Target, an ABM domain-containing protein: MISITAIIKSKQENIEQVRNMVHHLVTETRKEDACIRYDLHTAENVFIIWEEWKDQAGLDIHNNQSYLQDFITKSETLTASPIQVYKTIQSL

Starting nanobody (VHH), numbered sequentially along the chain: QVQLQESGGGSVQPGGSLTLSCAASGYTVSRYPTGWFRQAPGKENEGVAAIGGPSGITTYADSVKGRFTISRDNAKDTVYLRMNSLKPEDTAIYYCASIQLRYGEGELRKYWGQGTQVTVSS

Here is the predicted structure of the unmutated complex.
């Protein structure tokens, strides 16, 4: 199992567009067989996703999905800072 | 190994045009995003435009919409930035980058070119 936290900070003027893009991303990602968890939390212009994946092979399939590549492309002019992505382990 | 080489920079008067080229190797521009970024003296790096994915979706910063056009030649793995109606504030080092989702240091991994200088002087 692979645990990931992604943090997407939208520019203030782009919040609704980024929200819609993130909702689409969550919807499509949850359809993938290897996706165990894809939970979205929001705070104003910040979108935080906690992800769990069965294995690296499943995550590699996800990382090559066209809807993810489209999301990454569009976000490059919509976000206030680079998207942060952490591979994590449970501490407690 | 991802490698990117920018070309086409130079000096131009306000209102002029330039086209930047980004020759890519180690990935395919038809499948993965490529973006143009710029850094003016004393300013942070900013995203200018990006193109990517199988759909060829594009995005532009508000400051360049209607003046700049990003395009790609998938057969040559080359991405272009056509810049029209250039202004002094467009003066910067322009970089192309491959934008790939890689885990490691806590952000999306970008593979950067060396940069090309664009100078718009009155």
């Amino acid at each position: 199992m692979i645990s990931i936290t992604a943090i997407i900070k939208s520019k203030q003027e782009n919040i609704e567009q980024v929200r819609n893009m993130v909702h689409h991303l969550v919807t499509e990602t949850r359809k993938e067989d290897a996706c165990i968890r894809y939970d979205l939390h929001t705070a104003e212009n910040v979108f935080i996703i906690w992800e769990e994946w069965k294995d690296q092979a499943g995550l590699d399939i996800h990382n090559n999905q066209s809807y993810l590549q489209d999301f990454i492309t569009k976000s490059e002019t919509l976000t206030a800072s680079p998207i942060q992505v952490y591979k994590t382990i449970q501490s407690l | 190994q991802v490698q990117l080489q920018e070309s086409g920079g130079g000096s131009v008067q306000p209102g002029g045009s330039l086209t930047l080229s980004c020759a890519a190797s180690g990935y395919t521009v038809s499948r993965y995003p490529t973006g143009w970024f710029r850094q003016a003296p004393g300013k942070e790096n900013e995203g200018v435009a990006a193109i990517g994915g199988p759909s060829g979706i594009t995005t532009y910063a508000d400051s360049v919409k209607g003046r700049f056009t990003i395009s790609r030649d998938n057969a040559k793995d080359t991405v272009y930035l056509r810049m029209n109606s250039l202004k002094p504030e467009d003066t910067a080092i322009y970089y192309c980058a491959s934008i790939q989702l890689r885990y490691g240091e806590g952000e999306l991994r970008k593979y950067w070119g060396q940069g090309t200088q664009v100078t718009v002087s009155s």

All structures and binding effects described here were predicted by computation, and none was measured in a laboratory.

## Mutant 1: Y32F, P33L, I57P

Y32F and P33L in CDR1, with I57P in CDR2, ranked worse than the starting design, which remained the working design. The binder's Tyr32 and Pro33 had only grazed the target, whereas Ile57 had packed against its helical residues Asp70, Thr73 and Lys74. Proline may have covered that patch poorly, but the mutant could not be placed reliably and no mutation was isolated.

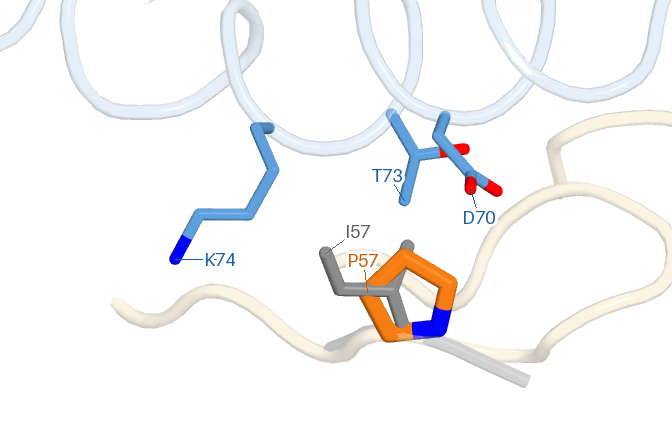
I57P on the earlier pose beside target Asp70, Thr73 and Lys74, with the old side chain gray, the new one orange and target residues blue. In every panel, a dashed line is a polar contact in that particular model; the text follows the consensus of the predictions, so the two can differ.

## Mutant 2: P33F, G52H, I57D

Combining P33F in CDR1 with G52H and I57D in CDR2 gave a far worse ranking, with no dependable pose. The binder's Pro33 and Gly52 had both lain near target Thr73, where rings might crowd the helix. Asp57 also brought a negative charge toward target Asp70. Any of these could have contributed.

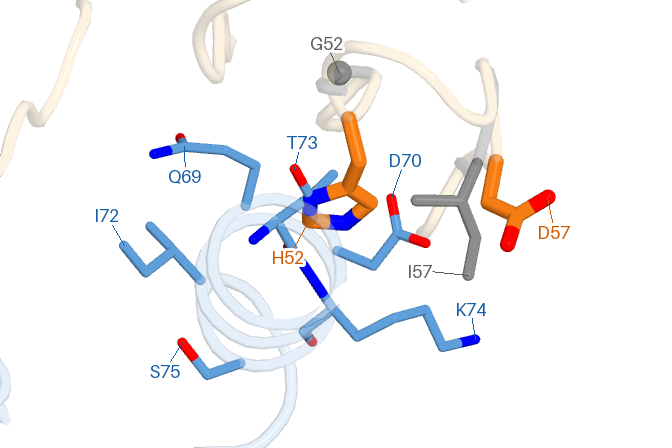
G52H and I57D on the earlier pose, near target Asp70, Thr73 and Lys74.

## Mutant 3: G52K, G106F, E107F, K110H

G52K, together with G106F, E107F and K110H in CDR3, was predicted to bind far worse. The binder's Gly106 had made a backbone hydrogen bond with target Val85, Glu107 had brushed Ile83 and Val85, and Lys110 had formed a salt bridge with Glu76. Histidine, usually neutral, would hardly preserve that bridge, but without a trustworthy pose the cause stayed open.

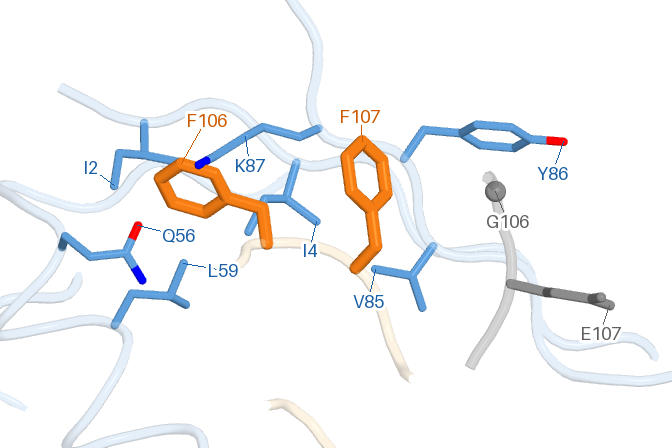
G106F and E107F on the earlier pose, near target Ile4, Val85, Tyr86 and Lys87.

## Mutant 4: S55V

S55V in CDR2 ranked far worse and left the binder's placement uncertain. Its Ser55 had hydrogen-bonded to target Asp70. Valine has no hydroxyl to offer a carboxylate, which suggested that this polar contact helped anchor the loop.

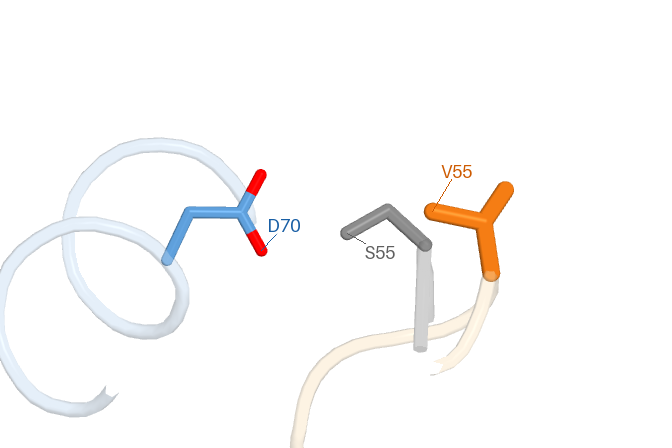
S55V on the earlier pose, beside target Asp70.

## Mutant 5: P33T, G106Y, L108I, K110Y

P33T in CDR1, with G106Y, L108I and K110Y in CDR3, ranked better and became the working design. Where proline had made only glancing contact, the binder's Thr33 packed on target Thr73 and hydrogen-bonded to it. Tyr106 traded the backbone bond with Val85 for packing on Lys87. Tyr110 replaced the Glu76 salt bridge with a hydrogen bond and packed against Glu76 and Pro82.

The binder's Ile108 kept the nonpolar contacts with Ile83 and Val85 but lost leucine's Ile72 contact and backbone bond to Ile83, while Tyr103 stopped packing on Val85. The new side-chain contacts apparently outweighed these losses, though their shares could not be separated.

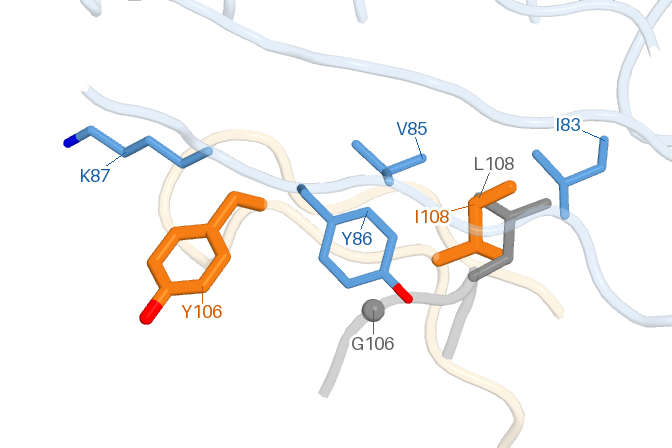
G106Y and L108I near target Ile83, Val85, Tyr86 and Lys87, with the old binder laid onto the new pose.

## Mutant 6: G52Y

With G52Y in CDR2, predicted binding was far worse and no reliable pose emerged. The binder's Gly52 had sat just against target Asp70 and Thr73, probably leaving too little room for a ring.

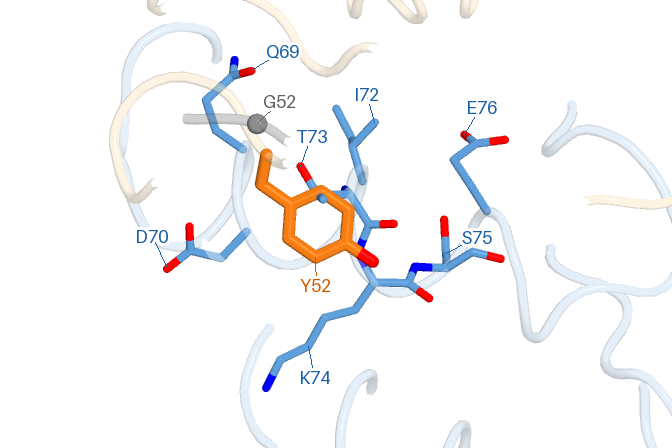
G52Y on the earlier pose, near target Asp70, Thr73 and Lys74.

## Mutant 7: T33P, L101P, Y106G, I108L

The reversions T33P, Y106G and I108L, plus L101P in CDR3, ranked far worse. The binder adopted a different pose, with Pro33 near target Asn64 and its hold on Thr73 gone. Pro101 skimmed Val85, whereas leucine had skimmed Asn63, Leu68 and Ile72. Gly106 lost the packing on Lys87. Leu108 regained the Ile72 contact and the backbone bond to Ile83, evidently too little to compensate.

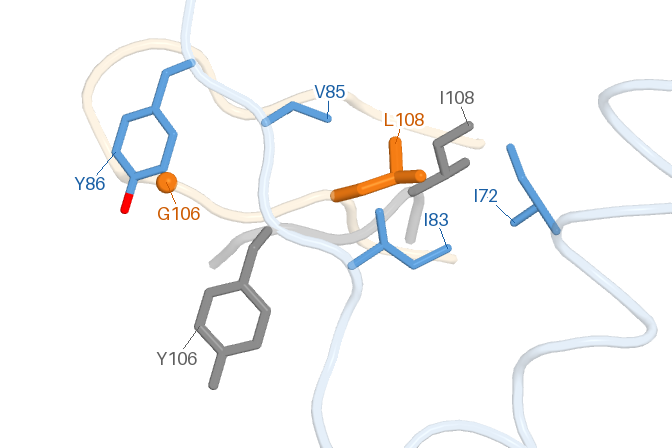
Y106G and I108L near target Ile72, Ile83, Val85 and Tyr86, with the old binder laid onto the new pose.

## Mutant 8: S30G, I51N, Y103A

S30G in CDR1, I51N in CDR2 and Y103A in CDR3 were together predicted to bind better, and all were carried forward. Binder position 30 still had no lasting contact, and position 51 still only grazed target Thr73. Ala103 packed on Asp60, whereas tyrosine had brushed Gln56.

Elsewhere, the binder's Glu46 gained a salt bridge with target Lys11 and Pro54 packed on Ser66 and Gln69, while Thr59 lost its packing on Lys74. The binder may have settled slightly differently, but no single mutation could be credited.

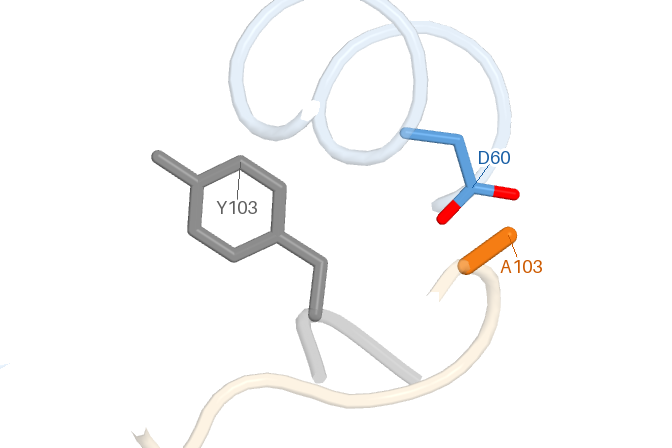
Y103A beside target Asp60, with the old binder laid onto the new pose.

## Mutant 9: R31K

R31K in CDR1 left the ranking about the same and was not kept. Neither side chain made steady contact with the target, consistent with a neutral swap of positive residues. The binder's Thr59 regained its packing on target Lys74 without evident benefit.

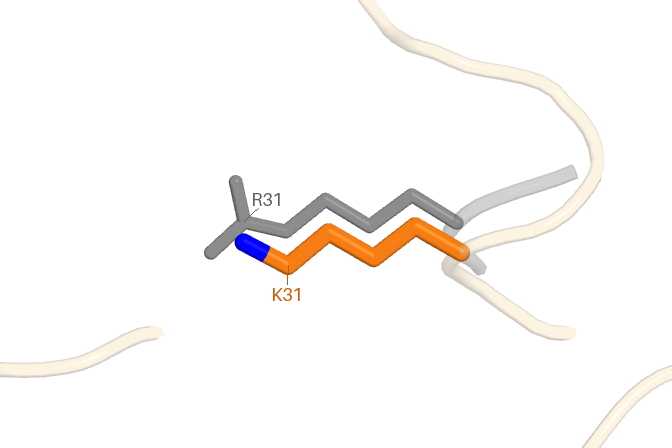
R31K, with no target residue close enough to be drawn.

## Mutant 10: G52F

G52F ranked far worse than the working design, without a credible pose. The binder's Gly52 had lain close to target Thr73. Phenylalanine fared like tyrosine, pointing to bulk rather than the hydroxyl.

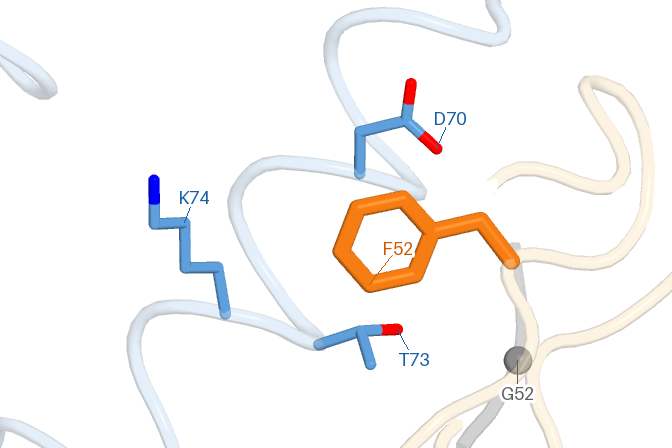
G52F beside target Asp70, Thr73 and Lys74.

## Mutant 11: G52L

G52L was predicted to bind far worse and could not be positioned with confidence. Even a flexible, nonaromatic side chain seemed too large beside target Thr73, although the loop might also have needed a backbone shape that glycine permits.

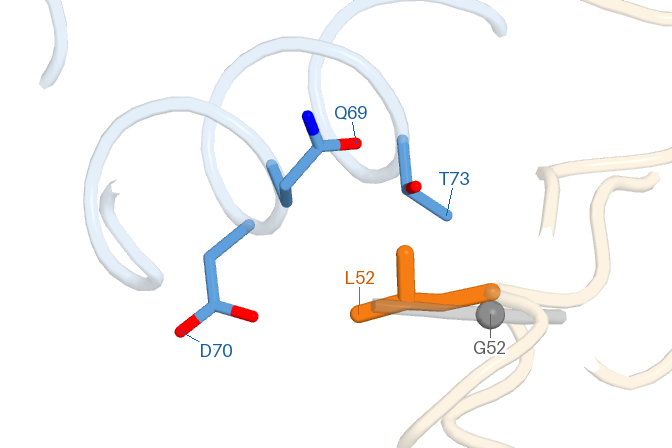
G52L beside target Gln69, Asp70 and Thr73.

## Mutant 12: T33P

On its own, the reversion T33P ranked far worse, leaving the pose unresolved. Proline could not supply the hydrogen bond that the binder's Thr33 had made while packing on target Thr73. The starting design had accommodated proline, but the working design appeared to depend on threonine.

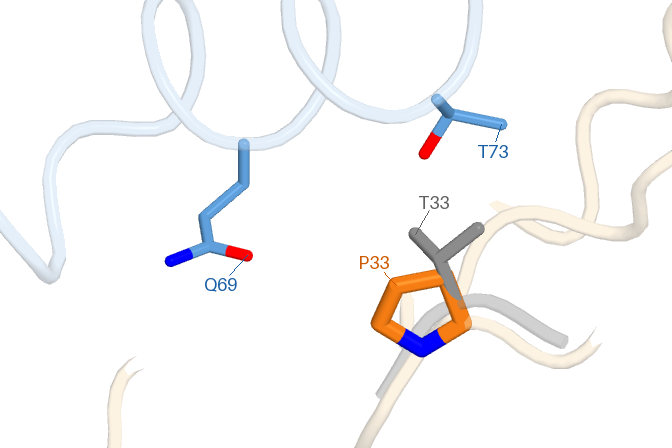
T33P on the earlier pose, near target Gln69 and Thr73.

## Mutant 13: P54S, E105G, Y106G, I108L

A worse ranking followed P54S in CDR2 with E105G, Y106G and I108L in CDR3. The binder's Ser54 lost proline's packing on target Ser66 and Gln69, and neighboring Ser55 lost its hydrogen bonds to Asp70. The backbone bond from position 105 moved from Asn63 to Gln56. Gly106 only skimmed the area where tyrosine had packed on Leu59 and Lys87, and Leu108 lacked the Ile72 contact that isoleucine had by then acquired. Thr59 regained Lys74, but both loops seemed to have loosened.

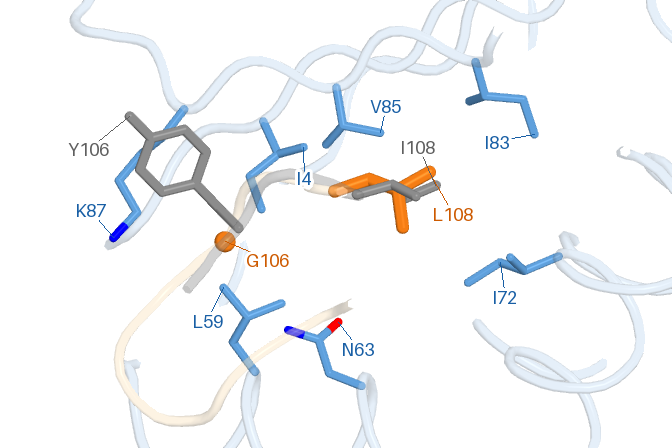
Y106G and I108L near target Leu59, Ile72, Ile83, Val85 and Lys87.

## Mutant 14: E107G

E107G in CDR3 ranked better and entered the working design. The binder's Glu107 had only brushed target Val85, and glycine lightly touched Asn63 and Val85. The new packing came from nearby binder residues, Tyr106 on Val85 and Tyr110 on Ile83. Removing a charge beside this nonpolar patch, or freeing the backbone, may have let both rings settle.

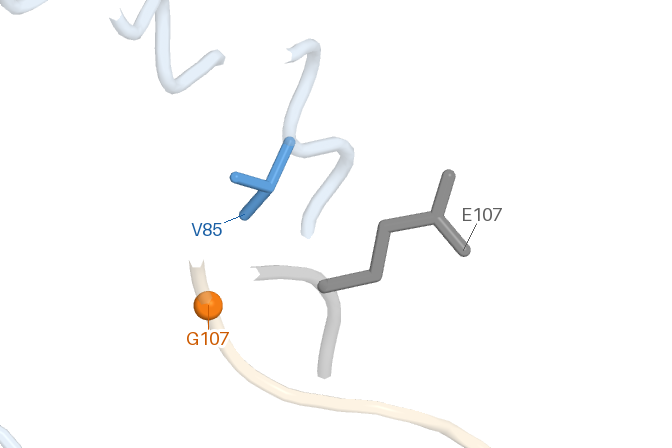
E107G beside target Val85.

## Mutant 15: Y106G

Y106G alone was predicted to bind worse. The binder's Tyr106 had covered target strand residues Ile4, Val85, Tyr86 and Lys87, while glycine made only faint contact with Ile4, Leu59 and Val85. Binder Glu105 also lost its backbone hydrogen bond to Gln56. The ring therefore seemed both to cover the strands and to steady its loop.

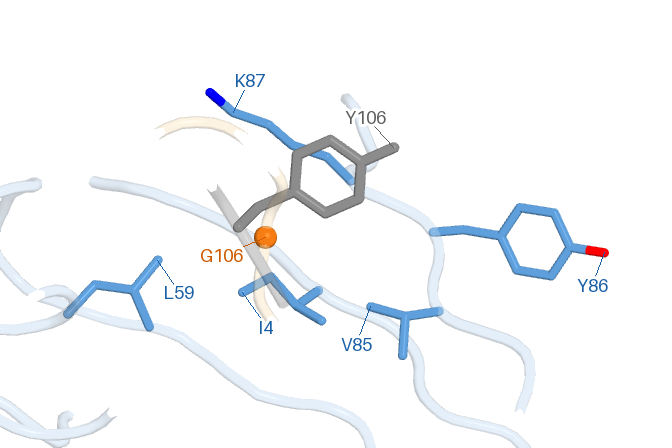
Y106G near target Ile4, Leu59, Val85, Tyr86 and Lys87.

## Mutant 16: R31K, Q100R, R102P

R31K, with Q100R and R102P in CDR3, ranked far worse and yielded no convincing pose. The binder's Arg31 and Gln100 had lacked steady contacts, and Arg102 had only grazed target Asp60 and Asn63, so lost contacts did not explain the result. R31K alone had been neutral, which cast suspicion on the CDR3 pair, perhaps through proline distorting the loop.

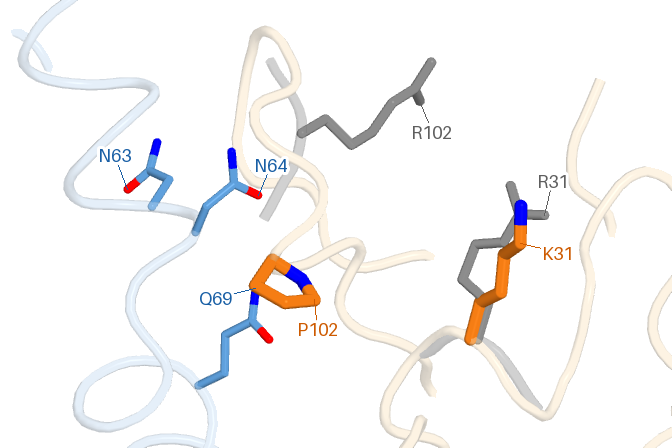
R102P and R31K on the earlier pose, near target Asn63, Asn64 and Gln69.

## What the predictions favored

Mutant 14 was the best overall and ranked far better than the start, with a confidently predicted interface. It carried S30G, P33T, I51N, Y103A, G106Y, E107G, L108I and K110Y.

Final design: QVQLQESGGGSVQPGGSLTLSCAASGYTVGRYTTGWFRQAPGKENEGVAANGGPSGITTYADSVKGRFTISRDNAKDTVYLRMNSLKPEDTAIYYCASIQLRAGEYGIRYYWGQGTQVTVSS

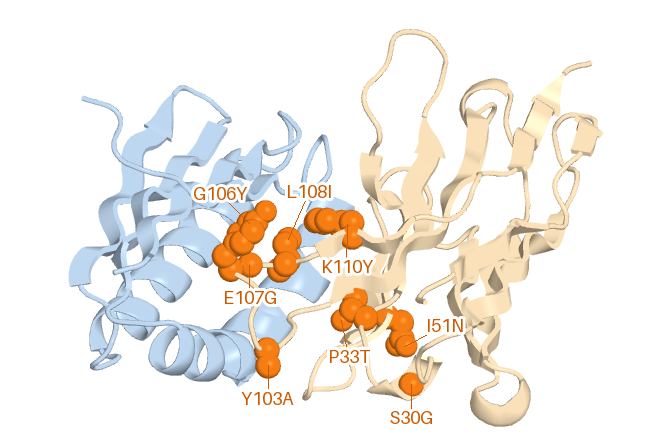
The final complex, with the target pale blue, the binder pale orange and side chains differing from the start as orange spheres.

Along the target's helix, the predictions favored small hydroxyl-bearing binder residues: Thr33 against Thr73 and Ser55 against Asp70, both supported by single mutants. Beside them, Pro54 and Ile57 supplied nonpolar packing and Thr59 hydrogen-bonded to target Thr77.

Over the target's strands and adjoining surface, they favored aromatic and aliphatic side chains. The binder's Tyr106 had the clearest support, helped by glycine at 107. Leu101 and Ile108 shared target Ile72, with Ile108 also covering Ile83 and Val85, and Tyr110 combined packing on Pro82 and Ile83 with a hydrogen bond to Glu76. Framework Glu44 and Glu46 paired with target Lys9 and Lys11. Apart from 106 and 107, these positions were never tested singly.

The predictions disfavored large side chains in place of the binder's Gly52, loss of the hydroxyl-bearing residues at 33 and 55, and removal of the ring at 106. New prolines at 57, 101 and 102 appeared only in combinations that ranked worse, making them suspect but unproven liabilities.